Designing a minibinder against a Bacteroidota acetyltransferase

The surface this binder covers combines a patch of aromatic side chains, exposed strand backbone, and loops bearing acidic and hydrophobic residues. It belongs to an acetyltransferase (GNAT) domain-containing protein from Bacteroidota.

Target sequence: MEIISLIDRPELMQPAIQYFWKCWGSASNFKFYEDCILYSVQDKSRLPMFYVLLHEERIVGSYALLTNDIISRQDLMPWLACLYVNEEHRGQGIASQLLQHGLAEANRLGYQQLHLSTDLENFYERKGWLYLTDGYNVMGEAIKIYTCKTAQSSSKSS

The 63-residue binder has two helices and a tail, and starts as: NPYRRAYFAAKFQLALALQRMRQGDNSPEQQRLADELMKALKAAYRAYKASGDDDDDDDDYIQ

Computed backbone of the complex, before any changes:
């Protein structure tokens, strides 16, 4: 299995756009996803970044690094988002591999911390992420924010 | 849970639109798109919270 940045493997661009669109999009908004993802490969040192996991030449998982997560803590960046693993590939540690890859990529981009927000309880603590604080969504409701150091992720997770 | 997935999809789409505006696409059309996506996000969140969680499947793969 191999995790790929689209900026490094442009031949995977169209399959990846289709994958993100199928995961998150609707019948009317393919062009929105196409434009957003195509423009992301213009600057290798800047967000957003999109990643896909390949298994036997098929995309089976993905995530993104974003500048925001539509949450009140606008001082925090970057955010890990759009973490998805195909149903048939779950329970094999793939989500953990994607999270670890995200930490390494955030470190490469110059960030010392990576954040995520979630309504899950205890899931990210078991993966070594720390509860940081509550943020608040656009409806004013509290959502937990987790953080993880990017520089300290390597030896225990290999 | 299709409502949770729809909520996270709406959030992702707004986040992408806002990043695109930061990268220089601040046309009135792009601003209207962001406004529409914000309305869609609020509606999707309300629907998600109103669904009450039917407790059928796990959601261990969506963020």
């Amino acid at each position: 299995m191999e995790i790929i940045s689209l900026i490094d493997r442009p031949e995977l661009m169209q399959p990846a756009i289709q994958y993100f669109w199928k995961c998150w999009g609707s019948a009317s908004n393919f062009k929105f996803y196409e434009d957003c993802i195509l423009y992301s490969v213009q600057d290798k040192s800047r967000l957003p970044m999109f990643y896909v996991l390949l298994h036997e030449e098929r995309i089976v998982g993905s995530y993104a690094l974003l500048t925001n997560d539509i949450i009140s803590r606008q001082d925090l960046m970057p955010w890990l988002a759009c973490l998805y693993v195909n149903e048939e590939h779950r329970g094999q540690g793939i989500a953990s591999q994607l999270l670890q890859h995200g930490l390494a990529e955030a470190n490469r981009l110059g960030y010392q911390q990576l954040h995520l927000s979630t309504d899950l309880e205890n899931f990210y603590e078991r993966k070594g992420w720390l509860y940081l604080t509550d943020g608040y969504n656009v409806m004013g409701e509290a959502i937990k924010i987790y953080t993880c150091k990017t520089a300290q992720s390597s030896s225990k997770s290999s | 849970n299709p409502y949770r997935r729809a909520y996270f999809a709406a959030k992702f789409q707004l986040a992408l639109a806002l990043q695109r505006m930061r990268q220089g696409d601040n046309s009135p059309e792009q601003q209207r798109l962001a406004d529409e996506l914000m309305k869609a996000l609020k509606a999707a969140y309300r629907a998600y919270k109103a669904s009450g969680d039917d407790d059928d499947d796990d959601d261990d793969y969506i963020q």

All structures and binding outcomes here are computed, not measured. Each trial mutates the running best, initially this starting design.

Would I regret ordering phenylalanine in place of Ala9, which touches target Trp24, with tryptophan in place of Gln63, which hydrogen-bonds to target Cys82, Leu83, Ser117 and Thr118? Probably; predicted binding gets far worse. No reliable complex emerges, perhaps because one or both rings lack room.

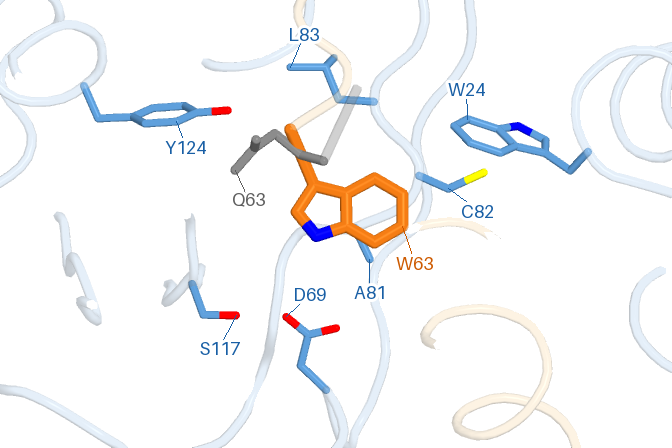
Tryptophan in place of Gln63 near target Cys82, Leu83 and Ser117, with the old side chain gray, the new one orange and target residues blue. In every panel, a dashed line is a polar contact in that particular model; the text follows the consensus of the predictions, so the two can differ.

What is the impact of valine in place of Gln13, which hydrogen-bonds to target Asn29 and Tyr33, and histidine in place of Arg20, which salt-bridges to target Asp35? Negative, the prediction says. Valine still rests against target Phe32 and Tyr33, but those hydrogen bonds and the salt bridge vanish, and either loss could matter.

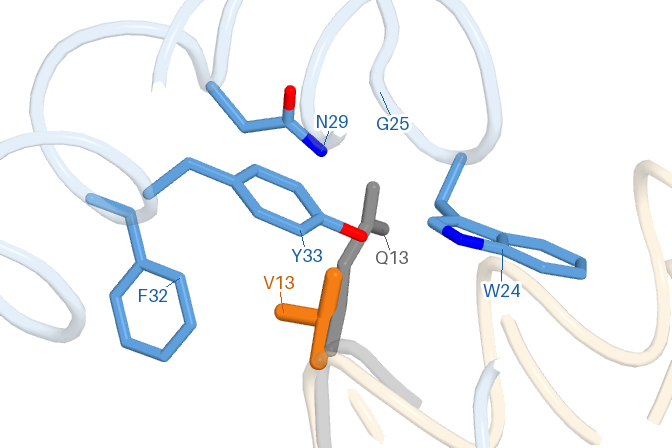
Valine in place of Gln13, with target Asn29, Phe32 and Tyr33.

Does binding rise with lysine in place of Ala9, beside target Trp24, and isoleucine in place of Lys42, against target Val138 and Met139? It doesn't; it is predicted to fall. Lysine keeps the Trp24 contact, isoleucine reaches only Met139, and binder Gln13 loses its hydrogen bond to target Tyr33, suggesting a disturbed fit.

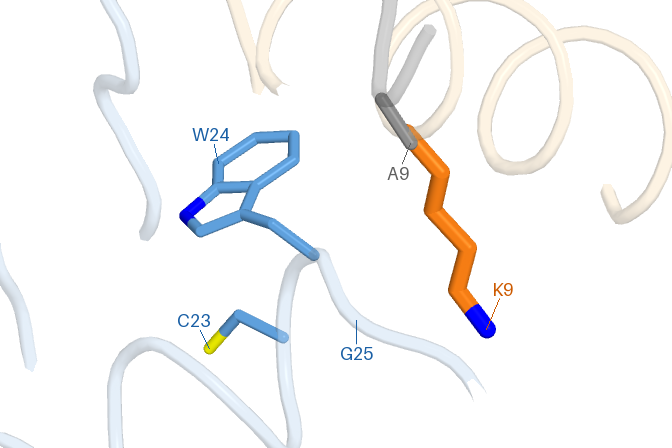
Lysine in place of Ala9, with target Cys23, Trp24 and Gly25.

Can a variant out-bind the running best with valine in place of Phe12, nestled among target Phe20, Trp24, Tyr33 and Phe50, and tryptophan in place of Met38, against target Val138? No, it is predicted to fall far short, with no dependable bound structure. Valine probably underfills the aromatic pocket, though the bulky tryptophan may contribute.

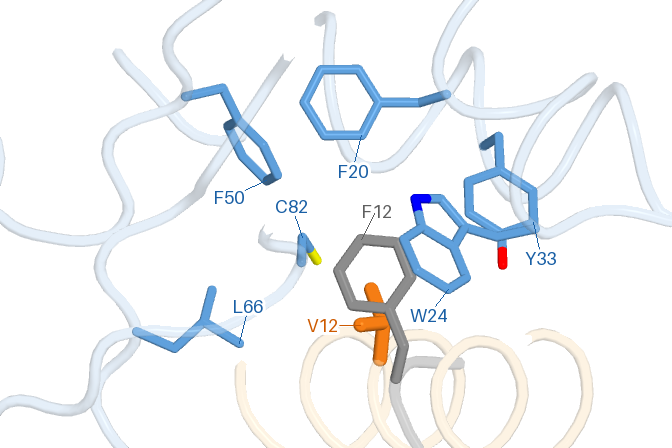
Valine in place of Phe12, with target Phe20, Trp24, Tyr33 and Phe50.

Is the binder stronger with lysine in place of Arg46, against target Met139, and proline in place of Asp60, which only grazes target Arg90 and Phe123? Yes, it is predicted to be stronger, and becomes the running best. Lysine keeps the Met139 contact, proline settles against Phe123, and binder Tyr61 gains hydrogen bonds to the backbone of target Val85 and Gly91. Proline may steady the tail, although its effect is not isolated.

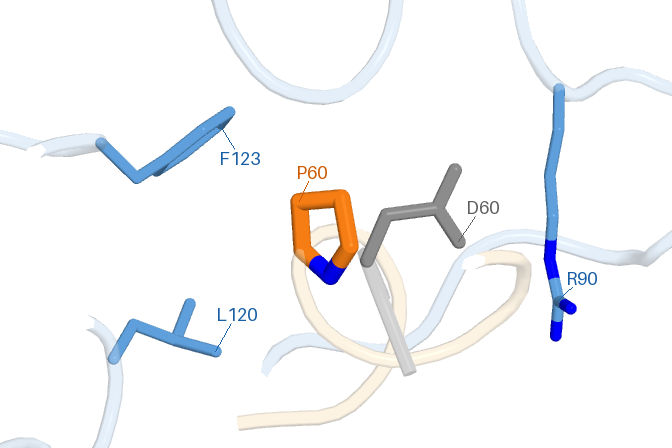
Proline in place of Asp60, with target Arg90, Leu120 and Phe123.

Would I regret ordering asparagine in place of both Gln13, hydrogen-bonded to target Asn29 and Tyr33, and Gln63, bonded to target Cys82, Leu83, Ser117 and Thr118? No, predicted binding improves, and both mutations carry forward. Binder Asn13 keeps the Tyr33 bond, while Asn63 keeps its predecessor's bonds and nestles against target Leu83. A shorter amide may fit one or both sites better.

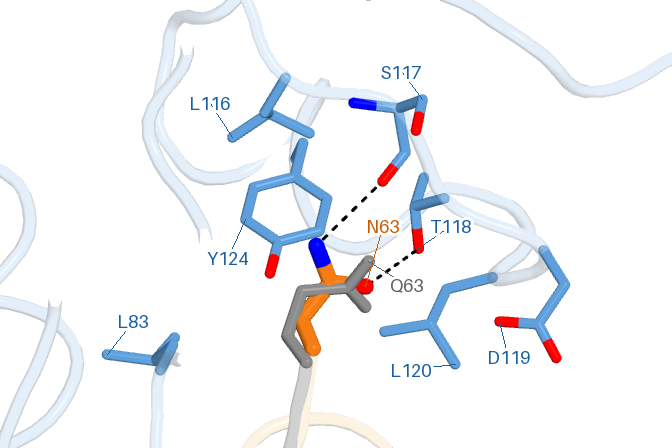
Asparagine in place of Gln63, with target Leu83, Ser117, Thr118 and Tyr124.

How would you describe the impact of lysine in place of Ala9, against target Trp24, and lysine in place of Gln31, which has no lasting target contact? Negative, as modelled. Binder Lys9 touches Trp24 and Lys31 stays free, while binder Arg5 loses contacts with target Lys22 and Cys23. The long side chain at position 9 may crowd this region.

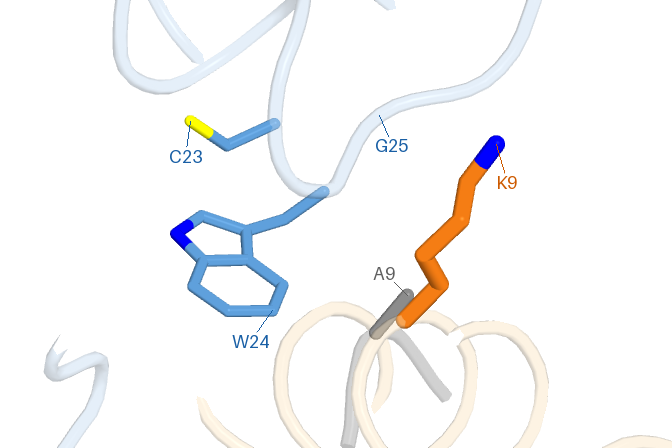
Lysine in place of Ala9, beside target Cys23 and Trp24.

Does binding rise with arginine in place of Phe8, which brushes target Trp24 and Asp119, and glycine in place of Ala9, also beside Trp24? It doesn't; predicted binding is about flat, and the running best stays. Arginine lies against Trp24, salt-bridges to Asp119 and bonds to the backbone of target Ser117. Glycine makes little contact and binder Asn63 loses its bond to target Cys82, so gains and losses may cancel.

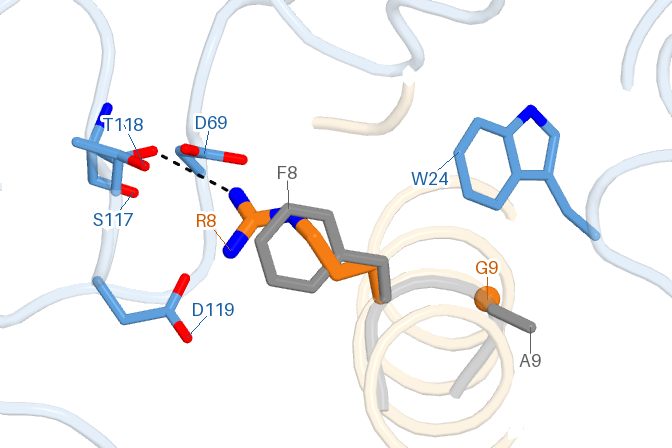
Arginine in place of Phe8 and glycine in place of Ala9, with target Trp24, Ser117 and Asp119.

Can threonine in place of Asn13, hydrogen-bonded to target Tyr33, and valine in place of Lys42, against target Met139, beat the running best? No, the prediction is roughly a tie, and neither is kept. Both contacts survive, suggesting that threonine's hydroxyl can stand in for the amide.

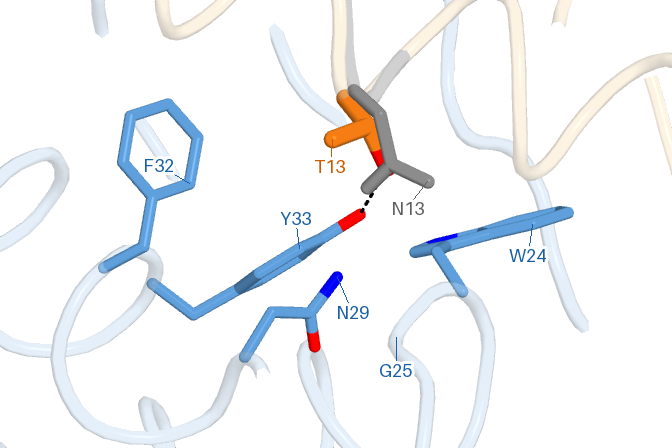
Threonine in place of Asn13, with target Phe32 and Tyr33.

Is the binder stronger with isoleucine in place of Lys42, against target Met139, and aspartate in place of Asn63, bonded to target Cys82, Leu83, Ser117 and Thr118? No, it is predicted to be weaker. Isoleucine still touches Met139. Aspartate gains a bond to target Tyr124 but loses those to Cys82 and Ser117, and nearby target Asp119 probably repels it.

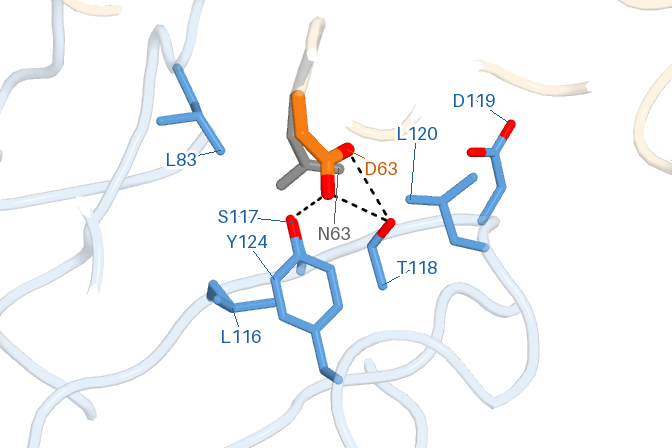
Aspartate in place of Asn63, with target Thr118, Asp119 and Tyr124.

Would I regret ordering valine in place of Leu14, against target Ile70, and serine in place of Arg22, hydrogen-bonded to target Thr67? Probably; computed binding gets far worse. Valine still meets Ile70, but serine finds no steady partner, and binder Asp58 loses its salt bridge to target Arg90. These changes do not clearly explain so large a drop.

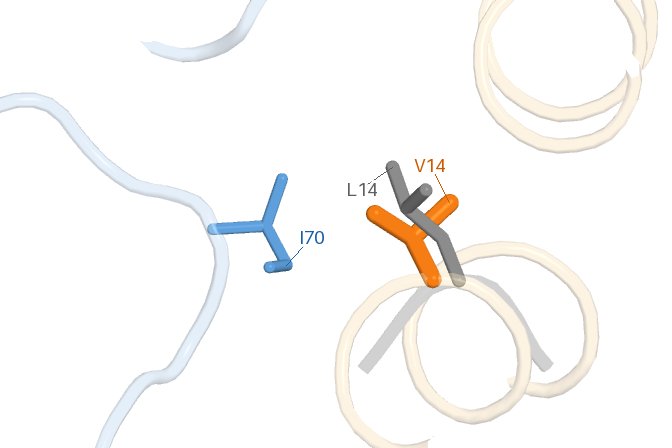
Valine in place of Leu14, with target Ile70.

What is the impact of arginine in place of Lys11, salt-bridged to target Asp69, and glutamine in place of Asn63, tucked against target Leu83 and Tyr124? Strongly negative, by prediction. Arginine keeps the salt bridge, while glutamine rearranges its hydrogen bonds, losing that packing and the backbone pairing with target Cys82 and Leu83. Glutamine makes this pairing in earlier designs, so the combination may be responsible.

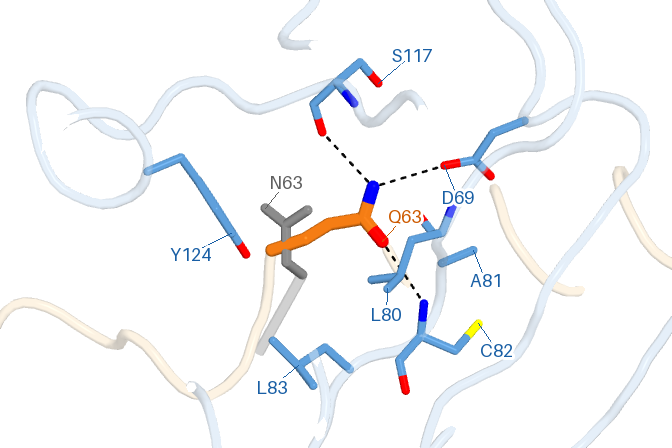
Glutamine in place of Asn63, with target Asp69, Cys82, Leu83 and Ser117.

Does binding rise with leucine in place of both Gln19, against target Pro48, and Gln30, which lacks a steady target partner? It does in the prediction, and this becomes the running best. Binder Leu19 covers target Ser40 and Pro48, and binder Leu30 reaches target Phe32. Burying more nonpolar surface is a plausible reason.

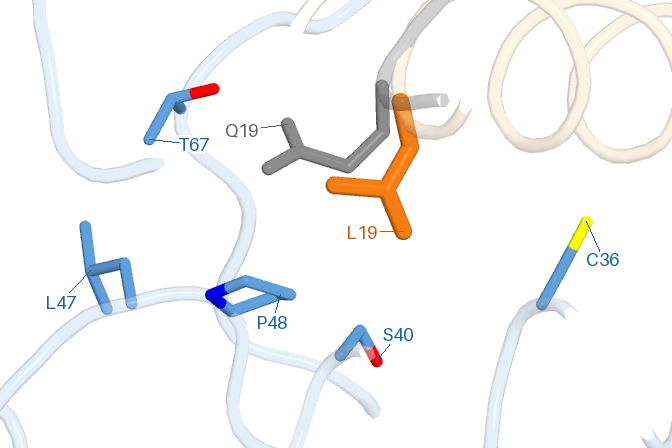
Leucine in place of Gln19, with target Ser40 and Pro48.

Can a variant out-bind the running best with lysine in place of Ala17, which skims target Phe32, and methionine in place of Ile62, against target Trp24 and Tyr84? No, its modelled binding falls far short. Methionine keeps both contacts. Lysine now lies on Phe32 while binder Leu30 loses it, suggesting competition, though binder Asn63 also loses its packing against target Leu83.

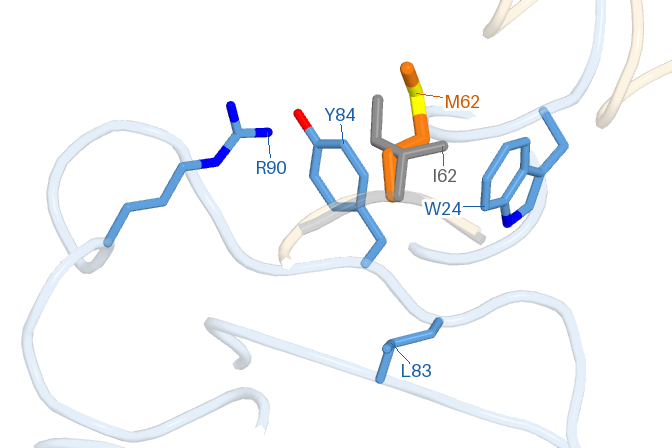
Methionine in place of Ile62, with target Trp24, Leu83 and Tyr84.

Is this running best made stronger by lysine in place of Ala9, beside target Trp24, and lysine in place of Gln31, which sits free of the target? No, predicted binding is weaker. Binder Lys9 again meets Trp24, Lys31 finds no partner, and binder Arg5 loses its packing against target Cys23, consistent with crowding.

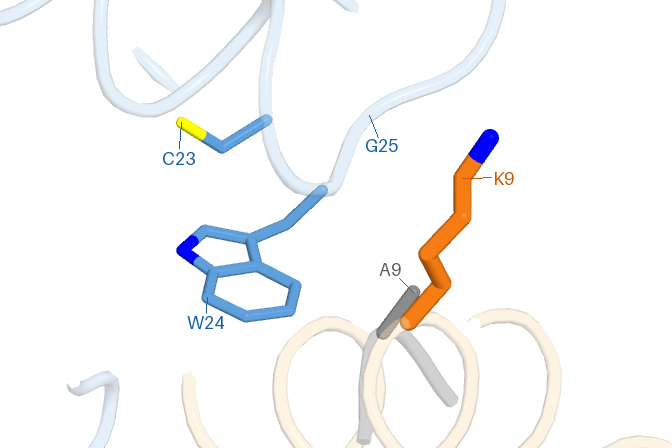
Lysine in place of Ala9, near target Trp24 and Gly25.

Would I regret ordering lysine in place of Ala9, against target Trp24, with glutamine in place of Arg32, which makes no regular target contact? Probably; binding is expected to worsen. Lysine touches Trp24, glutamine stays free, and binder Arg5 loses contacts with target Lys22 and Cys23. Losses with different partner mutations point to lysine at position 9, though it is never tested alone.

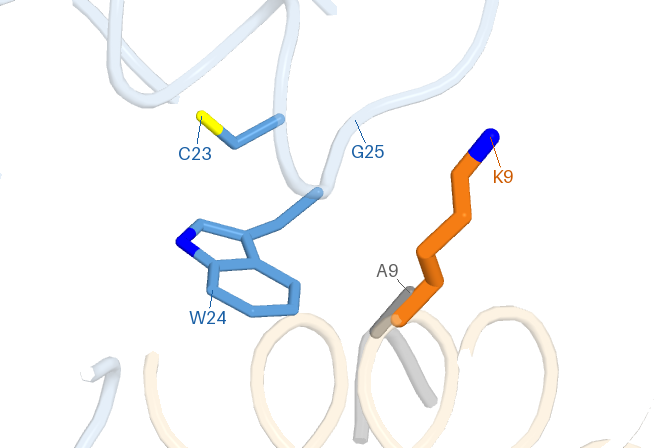
Lysine in place of Ala9, alongside target Cys23, Trp24 and Gly25.

How would you describe the impact of valine in place of Ala9, beside target Trp24, and lysine in place of Tyr48, which touches and hydrogen-bonds to target Asp119? Strongly negative, as computed, with no trustworthy complex to inspect. Branched valine may crowd Trp24, or lysine may be a poor substitute for the tyrosine ring despite its complementary charge.

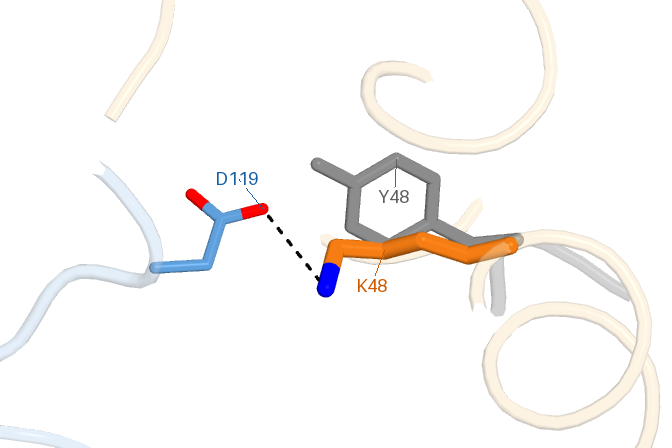
Lysine in place of Tyr48, with target Asp119.

The overall best design carries asparagine in place of Gln13 and Gln63, leucine in place of Gln19 and Gln30, lysine in place of Arg46, and proline in place of Asp60. It is predicted to bind far better than the start, with a confidently modelled interface.

Final sequence: NPYRRAYFAAKFNLALALLRMRQGDNSPELQRLADELMKALKAAYKAYKASGDDDDDDDPYIN

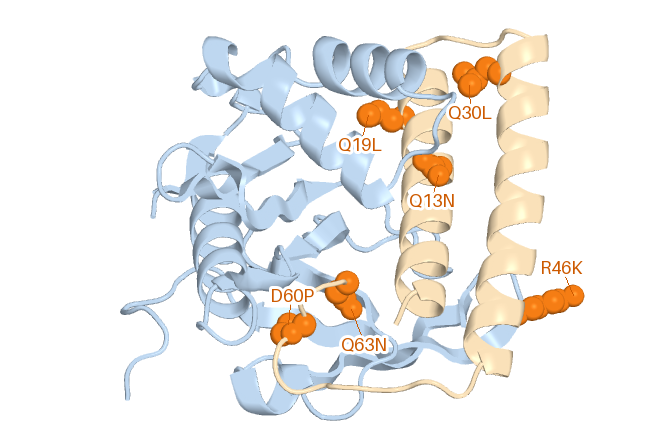
The final complex, with the target pale blue, the binder pale orange and side chains that differ from the start as orange spheres.

What does this target want from a binder? Because the mutations come in pairs, the preferences are inferred. On the binder's helices, the predictions favor a large aromatic at 12 for the aromatic pocket, a small residue at 9 beside target Trp24, and a short hydrogen-bonding side chain at 13 for target Tyr33. They also favor leucines at 19 and 30, against target Pro48 and Phe32. Binder Arg4, Lys11 and Arg20 pair with the target's aspartates, and binder Leu14, Arg22 and Tyr48 appear worth keeping.

In the tail, the predictions favor proline at 60 against target Phe123, and a short neutral amide at 63 with its backbone paired to target Cys82 and Leu83. They argue against enlarging binder residues 9 or 17, shrinking Phe12, and putting a bulky ring or an acidic side chain at 63.